# Substitutions in a minibinder against a PIN domain protein

The target is a PIN domain protein from Betaproteobacteria.

Target sequence: MAEVPDTTEALVLDTNIALDLFVFEDPATESLRAALAGGQWIATTAMREELVRVLAYPQIARRLTAQTRPAQAVLDAFDRCTRLVAEAPKAAYTCKDPDDQKFIDLAAAHRATLVSKDDAVLCMAKRLARVGVHVCREWSPSHVD

Starting binder sequence: GKKRRRRRFEELLKKAKTPEDYRLAVEVAIANDDIDMLEEILENYMEKQGLSYEEAEEKMDELLLEAMRKSRNFKRFLRRWNRRQERRR

Structure prediction before any mutation:
Amino acid sequence: MAEVPDTTEALVLDTNIALDLFVFEDPATESLRAALAGGQWIATTAMREELVRVLAYPQIARRLTAQTRPAQAVLDAFDRCTRLVAEAPKAAYTCKDPDDQKFIDLAAAHRATLVSKDDAVLCMAKRLARVGVHVCREWSPSHVD
Amino acid sequence: GKKRRRRRFEELLKKAKTPEDYRLAVEVAIANDDIDMLEEILENYMEKQGLSYEEAEEKMDELLLEAMRKSRNFKRFLRRWNRRQERRR
């Protein structure tokens, strides 16, 4: 059975945020983890493929080796925490970083909150708000509240 | 602008001795979106710390990893750096 439709706001997380959750285990993501319990995190196959590539970067691979954590464990966590959805059409606004466009497109299609630390995305916050996307660097309960 | 930022970076690197000095230098390179600065940090590591290229690269990877948690534009910056290092082989 498909999960009961979530009445709360959908979340789209860029790849760096996924790393904060599952590789760095950054304390700043604690509030975000609570929000993920309801199946709010949506992702596409292209986003998963980007995570696969980033986990192979020498800097990340060294950290995973030091933690005795295979990249597959991170992917398994990603798969457990995301709801896989269809790729979205291109949004009205174009990101200067082509690698970030897919996150913007998905967030626009779902009127989602887009969590990103990338300046190319953050500088678009006002424009994206016009299409129902809330952009934030750090997801915060006070903003949700 | 760019000449002043370049001289400041060179002064910082000339005085670099502690792990914090190198962490700051890496943060400056990322803030300027300048992978040539990363190359200079790597060379400084080798010269001042007496490290092999591989040892210096490992320490640089640790610094880049720490910076990844804070950085804007980090994945594009890191991709460009990694591609340059692959070509050095």

All structures and binding effects here come from computational models, and none should be taken as an experimental result.

## Leucine 64 to aspartate, leucine 65 to isoleucine, leucine 78 to lysine

This variant shows a large predicted loss, and the starting binder remains the parent sequence. In helix 4 of the binder, Leu64 rests against the target's Gln59, while Leu65 touches target Phe24, Gln59, Ile60 and Arg63. From helix 5, Leu78 meets target Tyr57 and Gln59. The variant cannot be placed reliably, so its contacts are unknown. Charged side chains probably suit this partly nonpolar patch poorly, though no one substitution can be blamed.

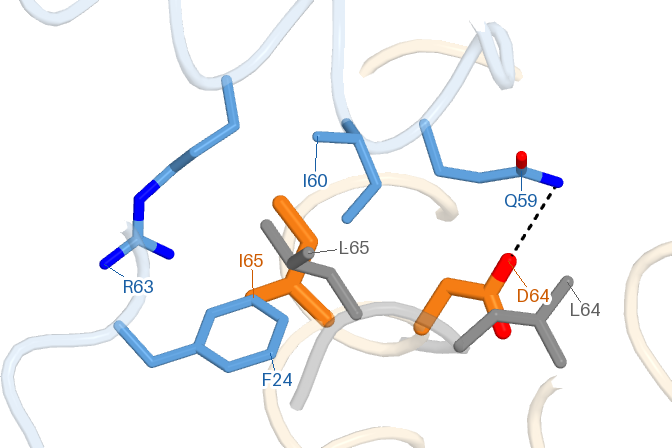
Leucine 65 to isoleucine and leucine 64 to aspartate near target Phe24, Gln59, Ile60 and Arg63, with old side chains gray, new ones orange and target residues blue. The close-ups each come from a single predicted structure, whose polar contacts are dashed; some don't hold up in repeat predictions, and the text doesn't count them.

## Leucine 65 to glutamine, methionine 68 to isoleucine, leucine 78 to asparagine

Predicted affinity falls sharply, and the variant is dropped. Two of the same binder leucines become polar amides, while Met68 in helix 4, which lies against target Ile60, becomes shorter and branched. Again no dependable binding arrangement emerges. The loss of hydrophobic packing is a plausible cause even without added charge.

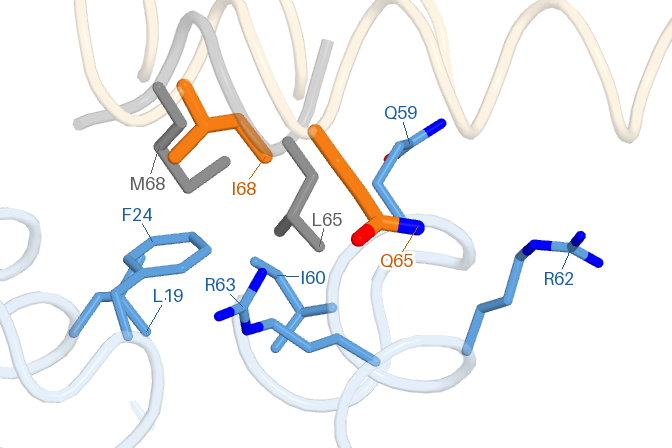
Leucine 65 to glutamine and methionine 68 to isoleucine, with target Phe24, Gln59 and Ile60 among the residues drawn.

## Glutamate 66 to serine, phenylalanine 74 to isoleucine, lysine 75 to glutamate

The modelled interaction gets weaker, so the parent sequence stays. Binder position 66 makes no lasting contact either way, and Phe74 only grazes target Asn16. Lys75, in helix 5, forms salt bridges with target Glu50 and Asp100. Its glutamate replacement finds target Arg53, Val54 and Tyr57, but also sits near the negative charges of Glu50 and Asp99. That repulsion is the likeliest explanation, although binder Arg69 also ends up near the similarly charged target Arg63.

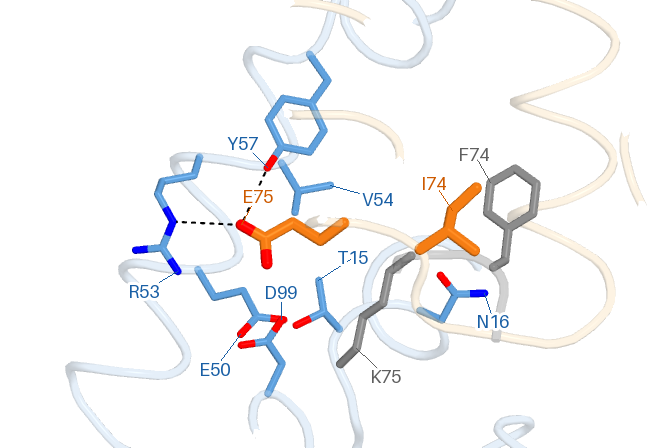
Lysine 75 to glutamate and phenylalanine 74 to isoleucine, shown with target Asn16, Glu50, Arg53, Tyr57 and Asp99.

## Threonine 18 to arginine, asparagine 82 to glutamine, glutamate 86 to alanine

The result is a predicted gain, and this variant becomes the parent sequence. Binder positions 18 and 86 make no steady target contact. In helix 5, Asn82 touches target Pro58 and hydrogen-bonds to Gln59, whereas the longer Gln82 lies against target Tyr57.

Elsewhere, binder Arg69 gains a salt bridge to target Asp20 while approaching the positive Lys117, and binder Arg72 forms a backbone hydrogen bond with target Asp119. Binder Asp61 loses some contact with target Gln59 and Arg62. The benefit may come from this broader resettling and cannot be assigned to one substitution.

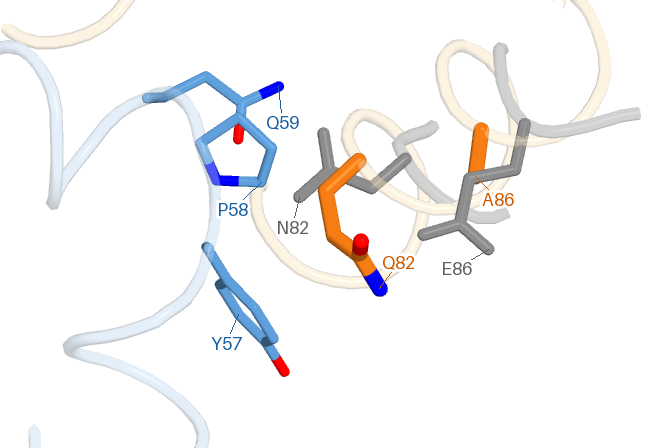
Asparagine 82 to glutamine and glutamate 86 to alanine, with target Tyr57, Pro58 and Gln59.

## Arginine 69 to valine

This substitution alone scores far below the parent sequence and is discarded. From helix 4, binder Arg69 lies against target Phe24 and forms salt bridges with Asp20 and Asp26. Valine still touches the ring and makes a backbone hydrogen bond to target Lys117, but offers the aspartates nothing. Their pairing with a long, positive side chain appears to be worth much more than relief from the nearby charge of Lys117.

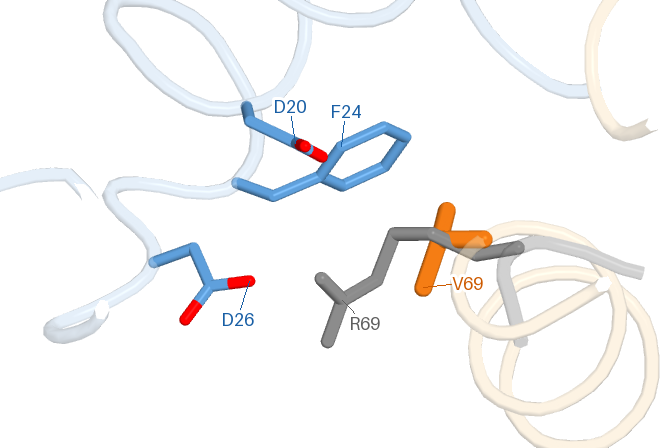
Arginine 69 to valine beside target Asp20, Phe24 and Asp26.

## Glutamate 57 to phenylalanine, arginine 69 to glutamine, lysine 75 to proline

A large predicted loss follows, and none of these is kept. Binder Phe57, in helix 4, trades a salt bridge with target Arg62 for packing against Gln59. Binder Gln69 still reaches target Asp20 and Asp26, but through neutral hydrogen bonds. Binder Pro75 touches target Asn16 and gives up the lysine's salt bridges, here to Asp14, Glu50 and Asp100. Proline may also distort helix 5. Each substitution removes a charge pairing, so their separate costs are unclear.

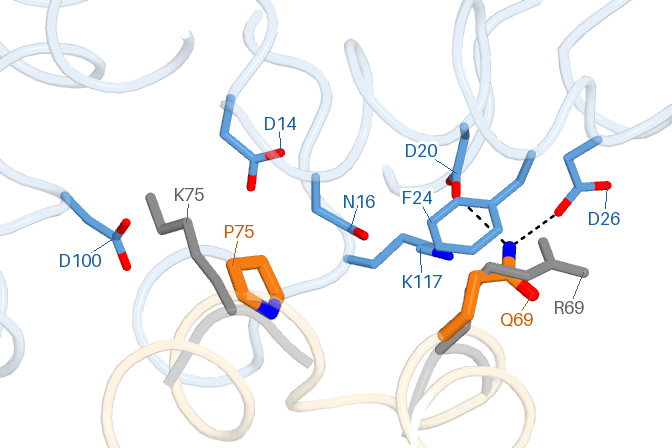
Arginine 69 to glutamine and lysine 75 to proline, with target Asp14, Asn16, Asp20, Asp26 and Asp100.

## Aspartate 33 to leucine, arginine 72 to glycine, leucine 78 to methionine

Predicted affinity rises, and all three substitutions enter the parent sequence. Binder position 33 is in a loop with no steady target contact. In the loop between helices 4 and 5, Gly72 loses the arginine's packing and salt bridge with target Asp119 but preserves the backbone hydrogen bond. Binder Met78 stays against target Tyr57 without the leucine's contact with Ile60.

Meanwhile, binder Lys75 and Arg76 gain packing against target Asp14 and Asp97 respectively, though a few other contacts lapse. Glycine's flexibility might help helix 5 settle, but its effect is not isolated.

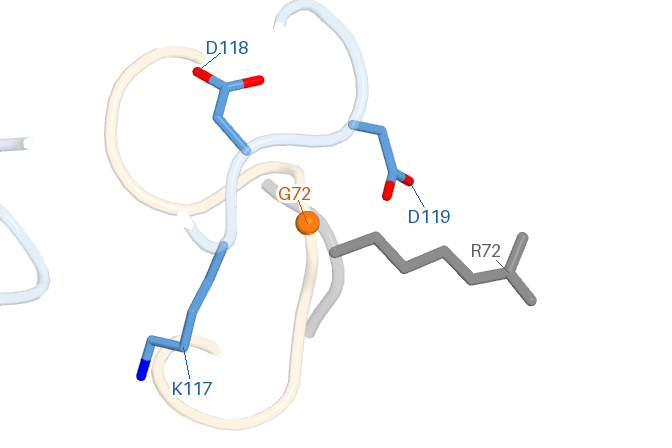
Arginine 72 to glycine next to target Lys117, Asp118 and Asp119.

## Glutamate 10 to arginine, lysine 17 to glycine, proline 19 to leucine

The modelled interaction is essentially unchanged, and the parent sequence is retained. These binder positions lie in helix 1, the following loop and helix 2, with no steady target contact before or after. A new salt bridge between binder Glu62 and target Arg63 brings no evident net benefit.

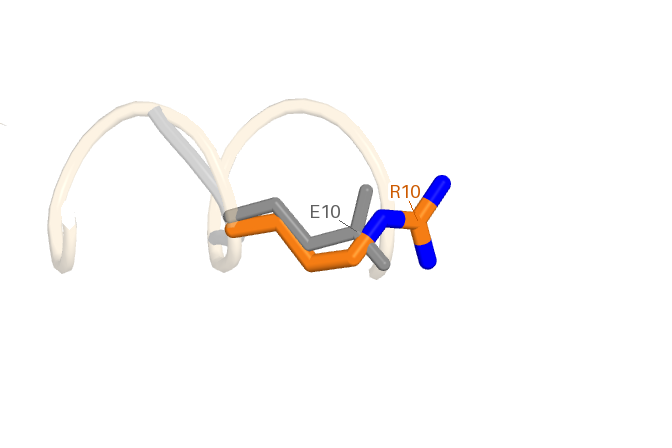
Glutamate 10 to arginine, with no target residue near enough to draw.

## Leucine 42 to valine, glutamate 58 to glutamine, arginine 87 to alanine

This variant scores level with the parent sequence and is not adopted. Binder positions 42 and 87, in helices 3 and 5, do not engage the target. Position 58 in helix 4 touches target Arg62 as either glutamate or glutamine, two side chains of similar shape. Binder Arg79 loses its packing against target Asp99 without obvious cost.

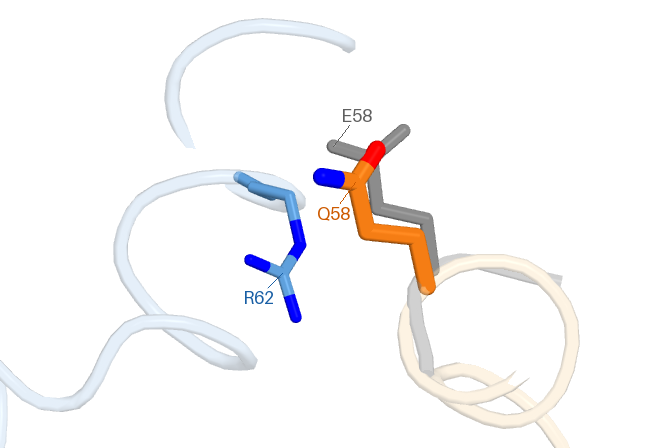
Glutamate 58 to glutamine beside target Arg62.

## Methionine 68 to alanine

The modelled interaction gets stronger, making this the new parent sequence. Binder Met68 has by now lost its steady contact with the target, and alanine makes none either. However, binder Leu65 regains its packing against target Ile60, and binder Glu57 its salt bridge with target Arg62. The effect seems indirect: a small residue that favors helices may let helix 4 seat better.

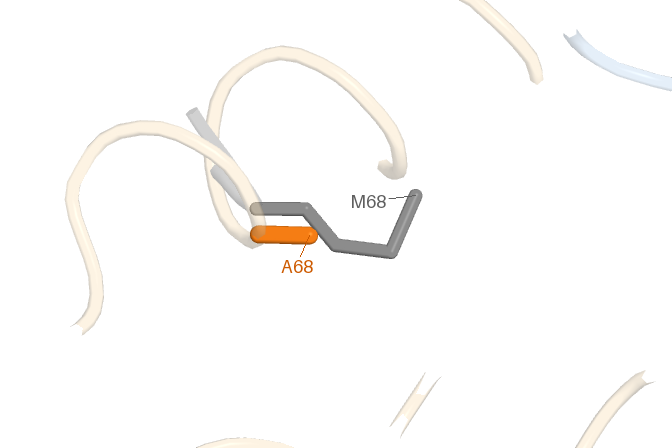
Methionine 68 to alanine, with no target residue within drawing range.

## Arginine 89 to glutamine

Predicted affinity holds steady, and the substitution is not carried forward. Neither side chain at the binder's C-terminus contacts the target consistently, which suggests that a positive charge does little here without a partner.

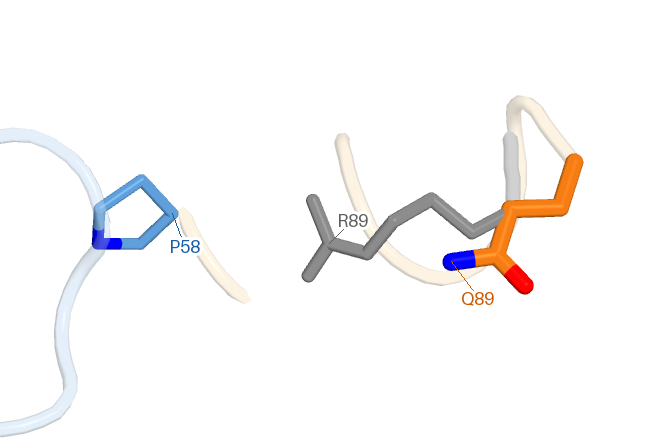
Arginine 89 to glutamine, shown with target Pro58.

## Glutamate 58 to glutamine

On its own, this substitution makes no appreciable predicted difference, so the parent sequence keeps glutamate. Both binder side chains lie against target Arg62. The glutamate has no salt bridge to lose, which probably explains why its charge is dispensable.

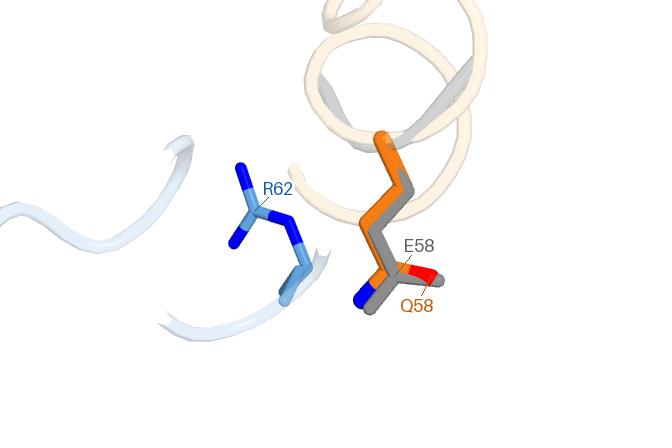
Glutamate 58 to glutamine and the neighboring target Arg62.

## Arginine 69 to isoleucine, glycine 72 to asparagine, lysine 75 to tyrosine

The modelled interaction gets much weaker, and the variant is set aside. Binder Ile69 retains only the contact with target Phe24. Asn72 hydrogen-bonds to target Arg137 in place of the backbone link to Asp119. Tyr75 fits against target Thr15, Asn16, Glu50 and Val54 and hydrogen-bonds to Glu50, but cannot form salt bridges.

The binder shifts, and its Leu65 leaves target Phe24 and Ile60. The new contacts apparently cannot make up for the lost charge pairing and displaced leucine.

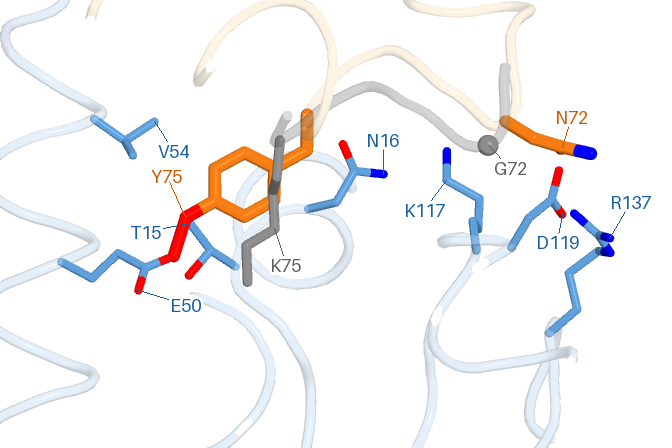
Lysine 75 to tyrosine and glycine 72 to asparagine, with target Asn16, Glu50, Val54, Asp119 and Arg137.

## Glutamate 58 to serine, aspartate 61 to leucine, arginine 69 to tryptophan

Predicted affinity drops steeply, leaving the parent sequence in place. Along binder helix 4, Ser58 no longer reaches target Arg62, and Leu61 touches that arginine without the aspartate's salt bridge. Trp69 covers target Phe24 and hydrogen-bonds to Asp20, but loses Asp26. Binder Glu57 and Gln82 also lose their hydrogen bonds to target Gln59. The result fits a need for charge at position 69, though the other substitutions may contribute.

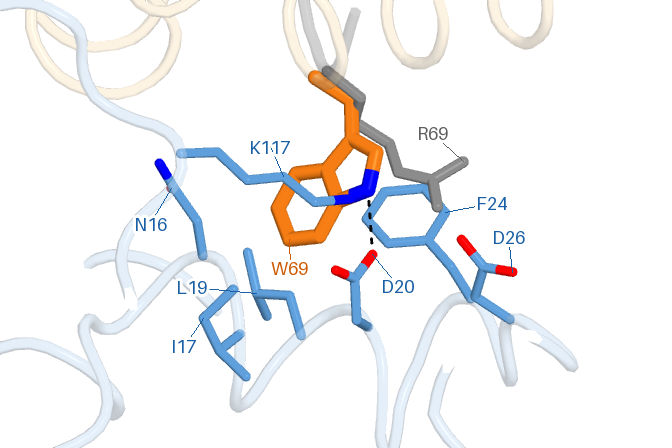
Arginine 69 to tryptophan among target residues including Asp20, Phe24, Asp26 and Lys117.

## Glutamate 58 to asparagine, leucine 65 to alanine, phenylalanine 74 to histidine

This combination scores far below the parent sequence and is not kept. The original binder residues pack against target Arg62 (Glu58), Phe24, Gln59 and Ile60 (Leu65), and Leu19 (Phe74). No reliable placement is found for the variant. Shrinking Leu65 and making position 74 more polar plausibly removes too much nonpolar contact.

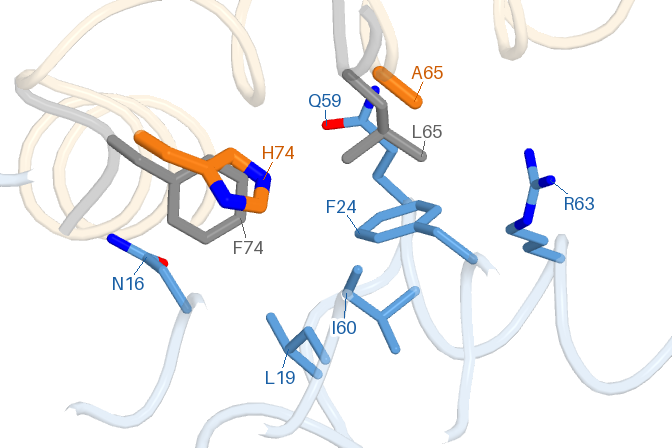
Leucine 65 to alanine and phenylalanine 74 to histidine, with target Leu19, Phe24, Gln59 and Ile60.

## Leucine 65 to asparagine, arginine 69 to alanine, glutamine 82 to tyrosine

The predicted loss is large, and the parent sequence stands. Binder Asn65 still touches target Phe24 and Gln59 but misses Ile60. Ala69 keeps only the backbone hydrogen bond to target Lys117. Tyr82 packs against target Tyr57 and Pro58 and hydrogen-bonds to the Gln59 backbone. Given the earlier valine result, removing Arg69 could explain much of the loss, so this says little about Tyr82.

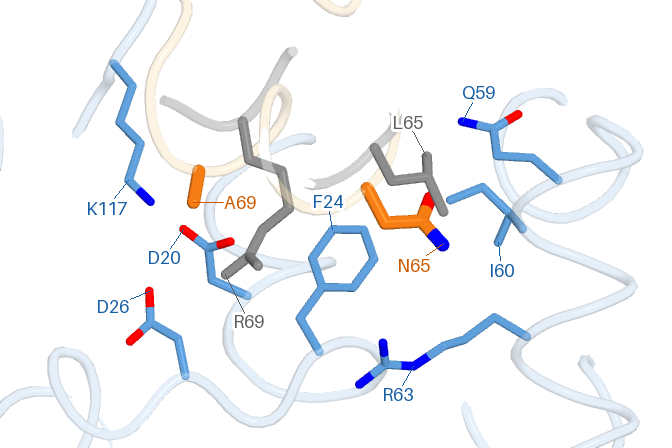
Leucine 65 to asparagine and arginine 69 to alanine, with target Asp20, Phe24, Asp26 and Ile60.

## Glutamine 82 to leucine

The modelled interaction weakens, and glutamine is retained. In the current parent sequence, binder Gln82 both rests against target Tyr57 and hydrogen-bonds to Gln59. Leucine keeps the Tyr57 contact and adds Pro58, but its side chain cannot hydrogen-bond. The polar link appears to be worth more than the extra packing.

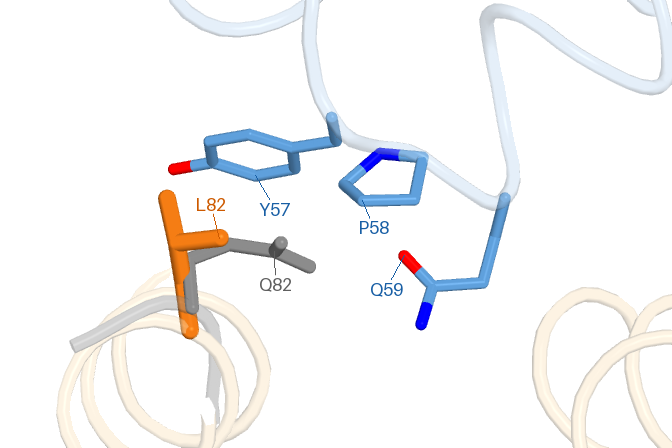
Glutamine 82 to leucine beside target Tyr57, Pro58 and Gln59.

## The resulting binder and what the target favors

The best design is the variant that introduced methionine 68 to alanine. It also carries Arg18, Leu33, Gly72, Met78, Gln82 and Ala86. Its predicted affinity is far above that of the starting binder, and its interface is modelled with confidence.

Final binder sequence: GKKRRRRRFEELLKKAKRPEDYRLAVEVAIANLDIDMLEEILENYMEKQGLSYEEAEEKMDELLLEAARKSGNFKRFMRRWQRRQARRR

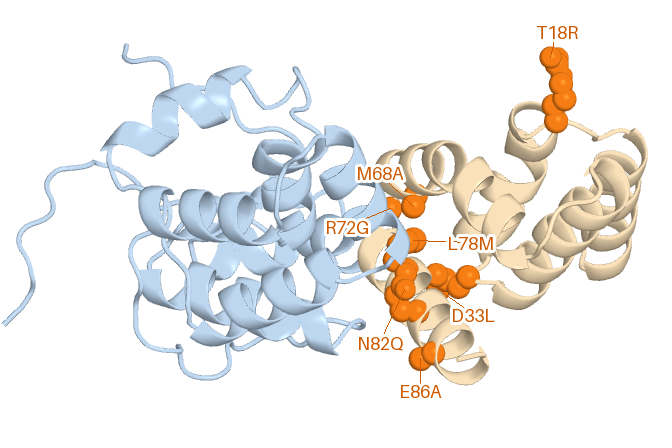
The final complex, with the target pale blue, the binder pale orange and side chains that differ from the start as orange spheres.

The predictions favor positive side chains on binder helices 4 and 5 facing the target's acidic groups. Arg69 has the most direct support, pairing with target Asp20 and Asp26 while lying against Phe24. Binder Lys75 meets target Asp14, Glu50 and Asp100, and binder Arg79 meets Asp97 and Asp99, although position 79 is never varied. Conversely, binder Glu57 and Asp61 complement target Arg62.

Nonpolar packing appears to matter too: binder Leu65 against target Phe24, Gln59 and Ile60, Phe74 against target Leu19, and Met78 against target Tyr57 and Gln59. That evidence comes from combined substitutions. Single substitutions support a small alanine at binder position 68 and a hydrogen-bonding glutamine at 82. Glycine at 72 suffices for the backbone link to target Asp119, while positions 58 and 89 tolerate glutamine.

The predictions argue against removing the charge at binder position 69 or 75, replacing Leu65 with a small or polar residue, making position 78 polar or charged, and trading the hydrogen bond at 82 for hydrophobic contact alone.